The surface this nanobody covers is mostly helical: a patch of leucine, phenylalanine and cysteine, bordered by arginines, and beside it a shallow stretch of serine, glycine and alanine. It belongs to an anti-sigma factor antagonist from Bacillota. Every structure and outcome here is computed, with a model's assessment of the interface standing in for measurement.

The target sequence is: MGKMEETGIFEIREDCLLVHMPEEVDHHTTKSIRRLADHYLLDNRVQQIVFDFADTMFMDSSGIGLLSGRNARIACFGGRTIVINANPRIRKLLQIAGLQDQVCIMDEI

The starting nanobody is: QVQLVESGGGSVQAGGSLRLSCAASGRTISSFLFAWFRQAPGKERENVAVIVGSSGKTYYAESVKGRFTISRDNAKNTVYLQMNSLKPEDTAVYYCAAADEEDDDNPGGVPTIYWGQGTQVTVSS

Backbone model:
Amino acid sequence: MGKMEETGIFEIREDCLLVHMPEEVDHHTTKSIRRLADHYLLDNRVQQIVFDFADTMFMDSSGIGLLSGRNARIACFGGRTIVINANPRIRKLLQIAGLQDQVCIMDEI
Amino acid sequence: QVQLVESGGGSVQAGGSLRLSCAASGRTISSFLFAWFRQAPGKERENVAVIVGSSGKTYYAESVKGRFTISRDNAKNTVYLQMNSLKPEDTAVYYCAAADEEDDDNPGGVPTIYWGQGTQVTVSS
């Protein structure tokens, strides 16, 4: 019986943690994502964390907190945070929150 | 919220030792990630060591493994970097950084990483 992911799919390749974000990123969905991401990040010395928003249609301020908090943590390891596949709405939220200057926003790979 | 002040830098001959301190104020450090970074002139800042507040687990850059030790004293809200067998290539400004491991309520707020001002370490041959 392996670890069950409640809202997302986590993948680790070497020093990169990939987090597949759910359709709705809100107060309820961020709780488990945060806990699991911290587990992988703190136990594996991850150098890159990639948040994949390909399936995400909605994100509120809880999602902003999740990203900024994980960015601060990985920065302590000298690493960086990457956001991919964010639709225009999600990109705008990141811009308004000021995260555009703190994380790397890219198209898929 | 949290202020970090480094001390203990200075000049030392190759082969010598120094202990850097990073004093935190504002909150206790038991649930914080703490890290030491260094930046030599003309080089990018690099991670040197990390201590995970919740577990006490430590990580080191390969270039300092076996020579440097990160530790903490929760009673003094202070993180240390013990640097032994110093080499001229260890010459840099050393920075302390911290992030709250339990920052789940910081949406749209202040960035959760904190930096100290830096302390100079010079190792002469």

Numbering runs sequentially along each chain, with no antibody scheme. At the start, the binder's CDR1, CDR2 and framework surround the target's L42, C76 and F77, while CDR3 reaches toward A72, R73 and R34. Each trial alters the working design, the best so far. Changed residues are always the binder's.

Trial 1 makes K57R, D103E and G108S, and predicted binding is weaker. K57 in CDR2 only grazes the target's D43, while D103 and G108 in CDR3 brush R73 and I64. The variant has no reliable pose, and such faint contacts do not explain the loss.

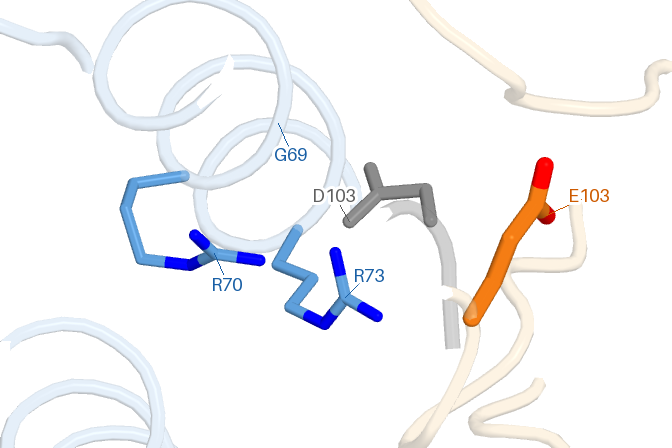
D103E beside the target's G69, R70 and R73, with the old side chain gray, the new one orange and target residues blue. Dashes in these pictures mark polar contacts in a single prediction; the text goes by what most predictions agree on, which may be fewer bonds.

Trial 2 pairs L33S with Y59F, and the modelled interface deteriorates sharply. L33 in CDR1 lies against the target's L42, R73, C76 and F77. Y59 in CDR2 touches R45 and F77 and hydrogen-bonds to the L42 backbone. Serine gives up nonpolar bulk and phenylalanine lacks the hydroxyl, so either could be why the model cannot place this variant with confidence.

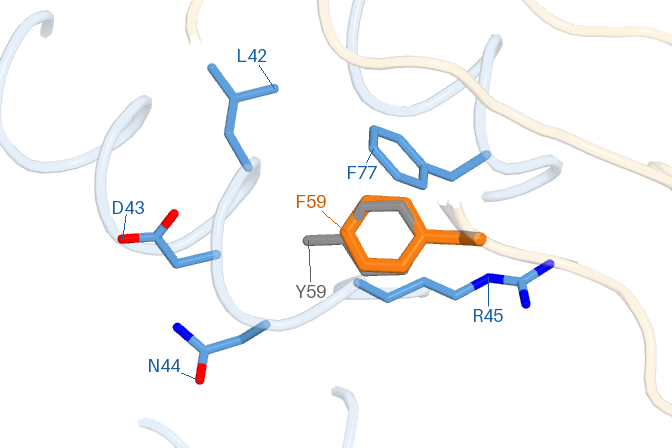
Y59F laid onto the working design's pose, near the target's L42, R45 and F77.

Trial 3 combines L33M and D103E for a predicted loss. Methionine keeps position 33 nonpolar beside the target's C76 and F77, and glutamate lengthens the acid near R73. No dependable pose emerges. D103E has now featured in two losses, though never alone.

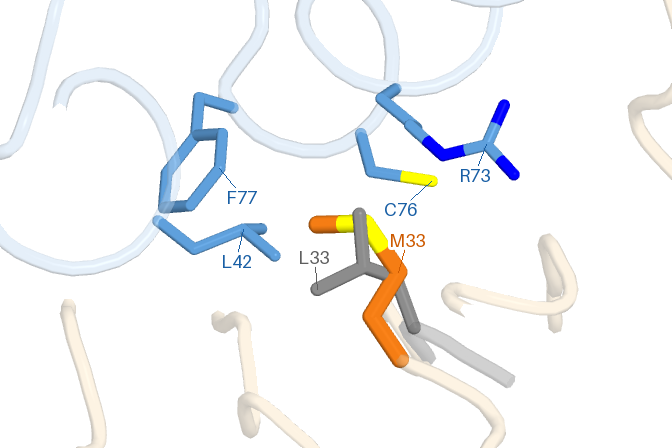
L33M among the target's L42, R73, C76 and F77.

With A98L and E101Y in trial 4, predicted binding is much weaker. In CDR3, A98 just reaches the target's C76, and E101 hydrogen-bonds through its backbone to R73. Tyrosine could keep that bond in principle, but it removes a negative charge near an arginine, and both replacements add bulk. The pose is too uncertain to separate these possibilities.

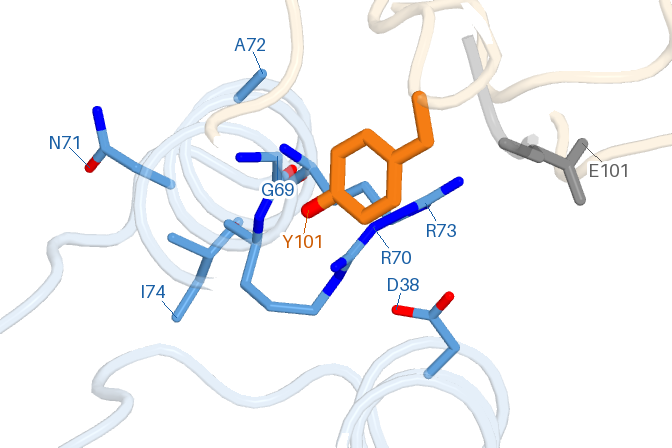
E101Y overlaid on the working design's pose, near the target's D38, R70 and R73.

Trial 5 tries L33M with P111I, and the modelled interface improves. P111 in CDR3 has no lasting target contact, whereas isoleucine rests against the target's S68 and A72 and forms a backbone hydrogen bond to S68. Proline lacks a backbone NH, so replacing it plausibly helps. M33 keeps R73, C76 and F77 but lets go of L42. Elsewhere, Y59 settles against L42 and E101 gains a salt bridge to R73, while A99 and I113 ease away from A72 and A75. Both changes enter the working design.

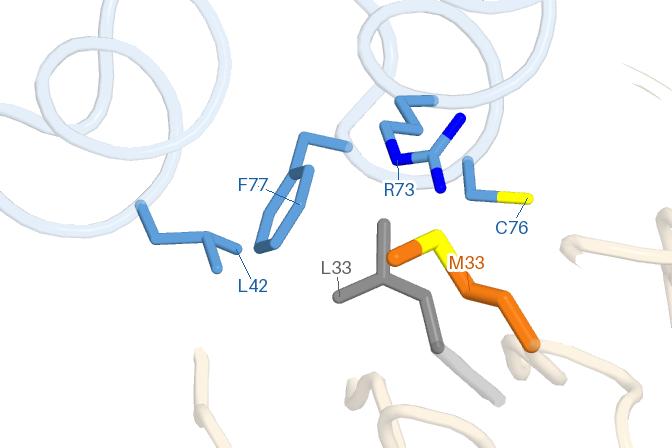
L33M with the target's L42, R73, C76 and F77.

Trial 6, A99W with D105G, brings a large predicted loss. A99 sits at the edge of contact with the target's A72 and C76, where tryptophan may be too big. Glycine removes D105's salt bridge to R34 and may loosen CDR3. No trustworthy pose is found.

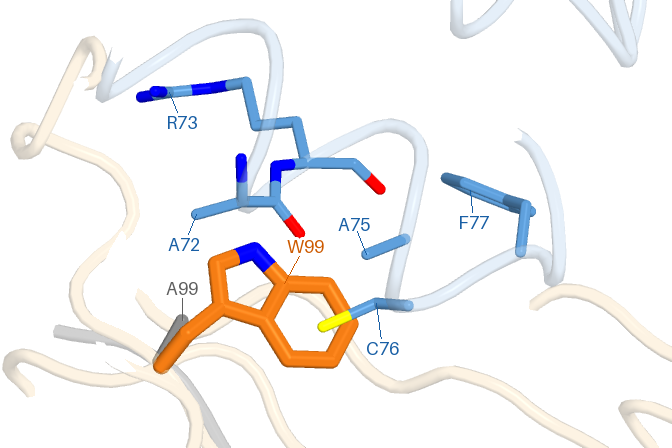
A99W placed on the working design's pose, facing the target's A72 and C76.

In trial 7, A99V and V110I make predicted binding stronger. Valine turns the marginal contact at 99 into real packing with the target's A72 and C76, suggesting room for a modest nonpolar group. V110 touches A97 and L99; isoleucine keeps only L99. The E101 salt bridge and Y59's packing against L42 fade, yet the pair wins overall and is carried forward.

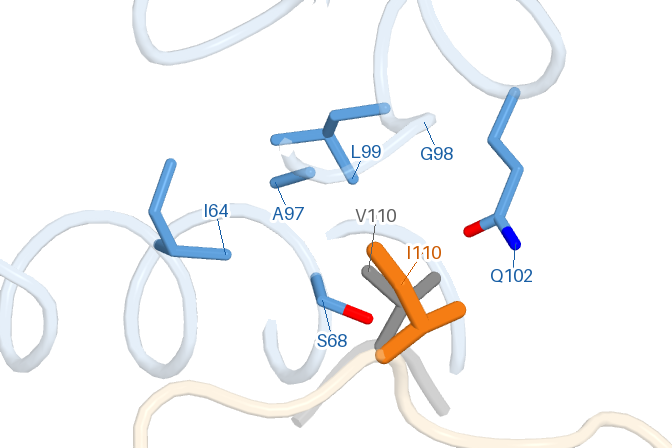
V110I near the target's A97, L99 and Q102.

Trial 8 introduces A35E and I111V, and the modelled interface deteriorates badly. A35 in CDR1 lies against the target's C76, so glutamate would push a larger, charged group into a close nonpolar contact. Valine trims a carbon from the side chain covering S68, G69 and A72. Chemistry makes A35E the likelier cause, but there is no reliable pose to check.

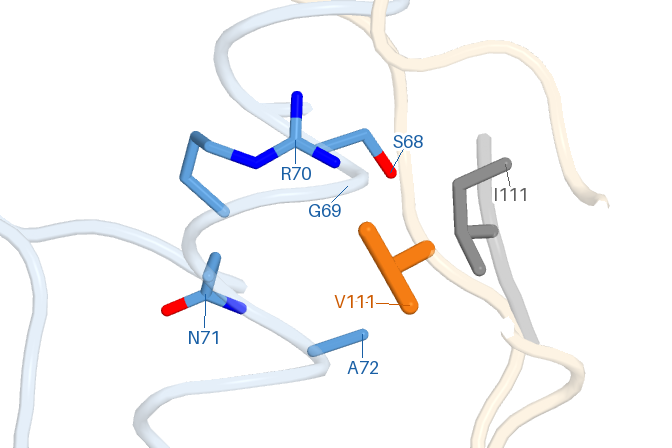
I111V superimposed on the working design's pose, beside the target's S68, G69 and A72.

M33Q and Y59G, in trial 9, give a steep predicted loss. Glutamine puts a polar amide where methionine meets the target's C76 and F77. Glycine deletes both the ring against F77 and the hydroxyl that reaches L42. The model finds no convincing placement, perhaps because the nonpolar patch loses cover from two sides.

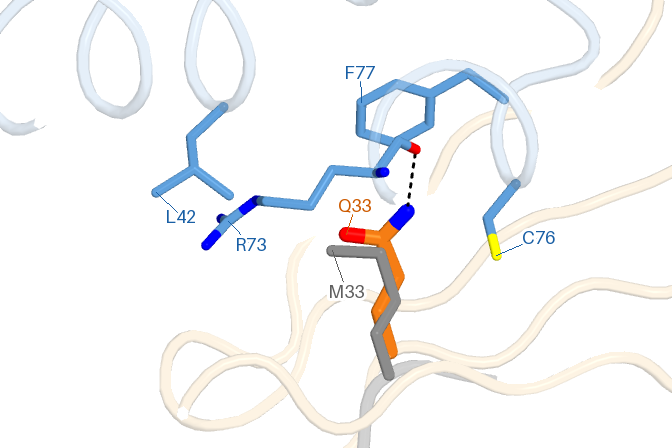
M33Q facing the target's L42, R73, C76 and F77.

Trial 10 makes D105M, I110V and I113K, and predicted binding is far weaker. Position 105 has no steady contact before or after. Shortened to valine, 110 loses the target's L99 and merely skims S68, A97 and Q102. K113 keeps A72 and adds A75, but brings a charge to nonpolar partners. Either of the last two changes could be costly.

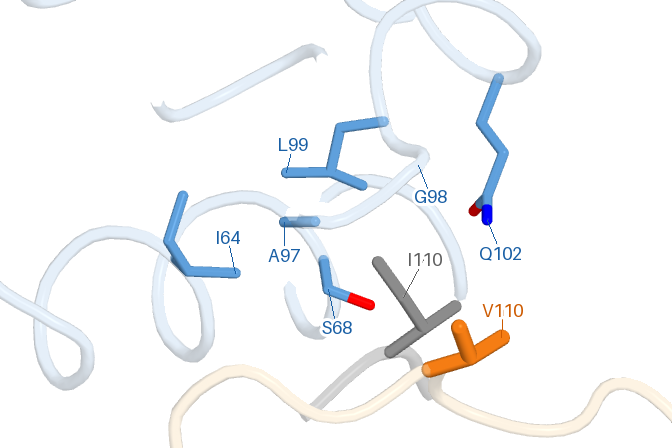
I110V near the target's S68, A97, L99 and Q102.

For trial 11, Y59D and G108K, the modelled interface deteriorates markedly. Aspartate forms a salt bridge to the target's R45, and the binder's K57 gains one to D43, but tyrosine's contact with F77 and hydrogen bond to L42 disappear. K108 loses glycine's light touch on S61, I64 and G65. The new charge pairs apparently cannot repay what is lost.

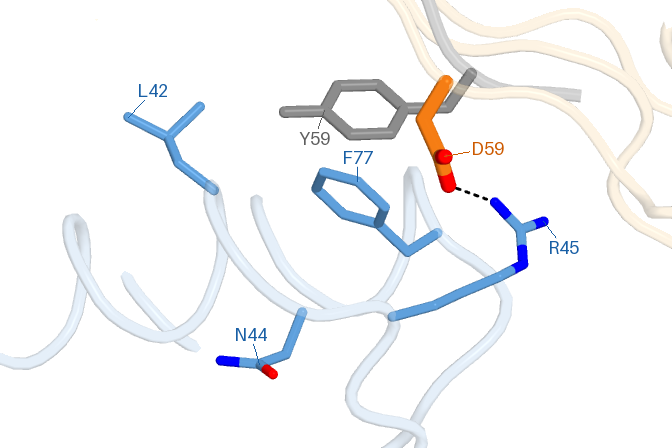
Y59D with the target's L42, R45 and F77.

Trial 12 combines N106S, I110V and I111P, and the result is a predicted loss. S106 gains only a faint contact with the target's G65, and V110 leaves L99. Proline at 111 gives up the S68 hydrogen bond and the packing along S68, G69 and A72, just brushing Q102. E101 also slips from R73. New contacts from M33 to L42 and K57 to D43 do not appear to offset this loosening of CDR3.

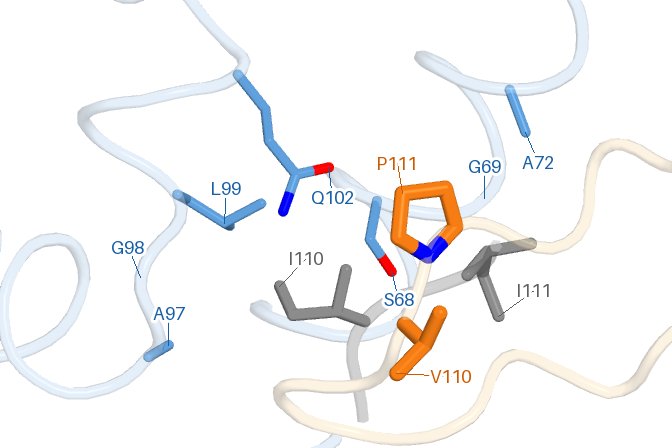
I111P and I110V near the target's S68, A72, L99 and Q102.

With A35K, V50H and Y59K in trial 13, predicted binding is much weaker. A35 touches the target's C76, while V50 in CDR2 and Y59 both meet F77. All three become polar or charged, probably a poor match for this greasy patch, and the pose is left unresolved.

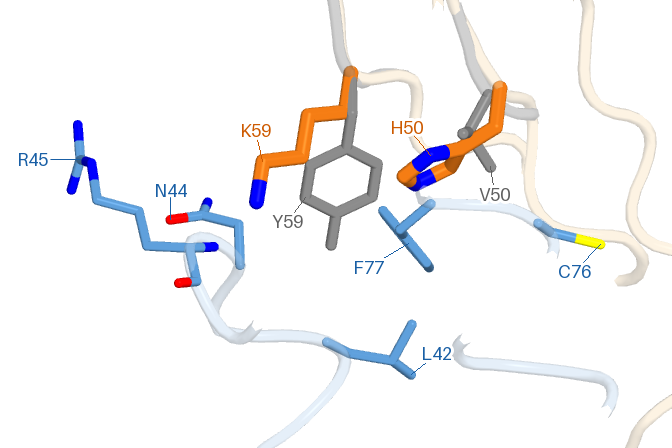
Y59K and V50H laid onto the working design's pose, around the target's R45, C76 and F77.

Trial 14 brings I110L, I111V and T112E, and the modelled interface improves. L110 keeps the target's L99 and also reaches Q102. V111 retains isoleucine's contacts and adds a backbone hydrogen bond to Q102. Position 112 has no steady partner either way. Y59 again rests against L42 as V52 leaves it. Closer contact with Q102 may explain the gain, and valine's acceptance here casts more suspicion on A35E in trial 8. All three changes are kept.

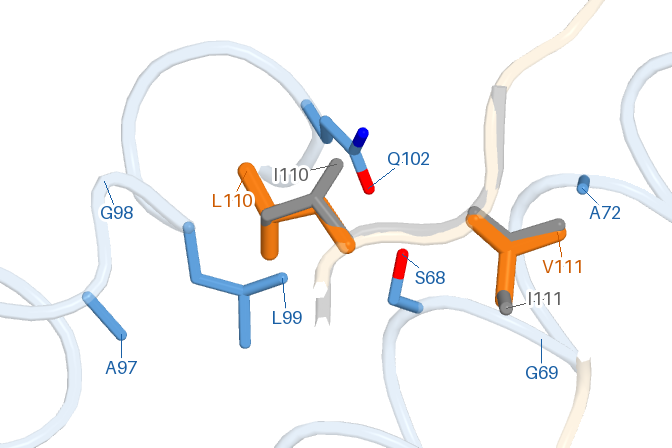
I111V and I110L beside the target's S68, A72, L99 and Q102.

Trial 15, V99I with V111P, produces a large predicted loss. Isoleucine may overfill the space by the target's A72 and C76, while proline threatens the backbone hydrogen bonds to S68 and Q102. The variant cannot be positioned reliably, though the outcome fits proline's earlier showing at 111.

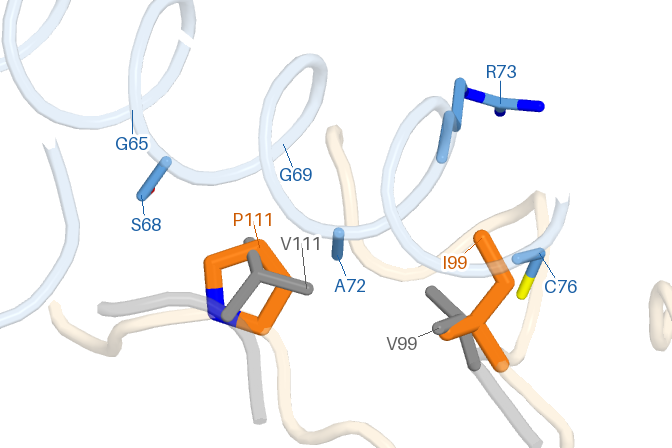
V111P and V99I overlaid on the working design's pose, near the target's S68, A72 and C76.

In trial 16, G108N and V111L leave predicted binding far weaker. N108 loses glycine's slight contact with the target's S61 and I64. L111 still covers G69 and A72 and bonds to S68, but loses the Q102 bond and its packing against S68. Y59 and E101 pack less well too, although V52 returns to L42. Leucine's shape may suit this surface poorly, or the loop may need glycine's flexibility.

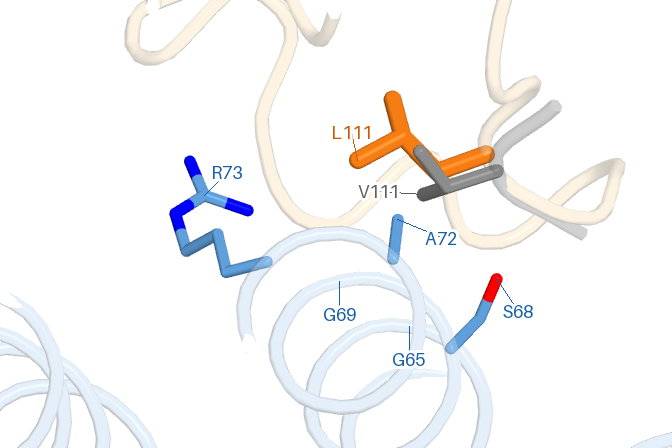
V111L next to the target's S68, G69 and A72.

The best design overall comes from trial 14. It carries L33M, A99V, V110L, P111V and T112E relative to the start, with a confidently modelled interface and far stronger predicted binding.

Its sequence is: QVQLVESGGGSVQAGGSLRLSCAASGRTISSFMFAWFRQAPGKERENVAVIVGSSGKTYYAESVKGRFTISRDNAKNTVYLQMNSLKPEDTAVYYCAAVDEEDDDNPGGLVEIYWGQGTQVTVSS

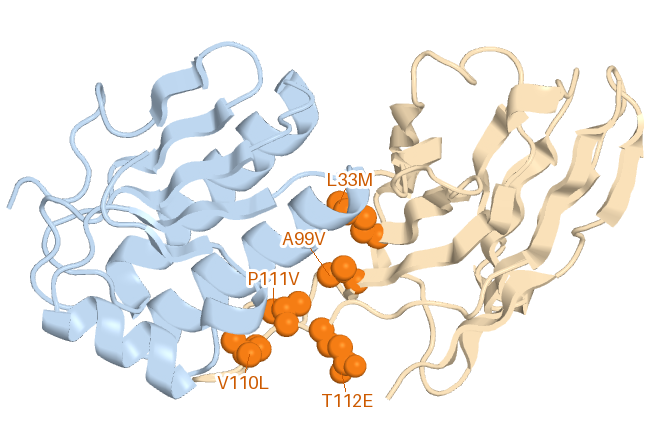
The final complex, with the target pale blue, the binder pale orange and side chains that differ from the start as orange spheres.

What the predictions favor for this target is, first, nonpolar cover for C76 and F77: methionine or leucine at binder position 33, alanine at 35, valine at 50 and the framework's F37, with N47 bonding to the C76 backbone. Tyrosine at 59 offers both a ring for F77 and a hydroxyl for the L42 backbone. Along the shallow stretch, they favor valine at 99, leucine at 110 against the target's L99 and Q102, and isoleucine at 113 against A72. Position 111 suits valine or isoleucine, with its backbone free to hydrogen-bond. Around the rim, the binder's E101, D104 and D105 meet the target's R34, R70 and R73.

The predictions argue against polar or charged groups on the nonpolar patch, anything larger than valine at 99, proline at 111 and replacing G108. Because every trial combined changes, each of these single-position preferences remains an inference.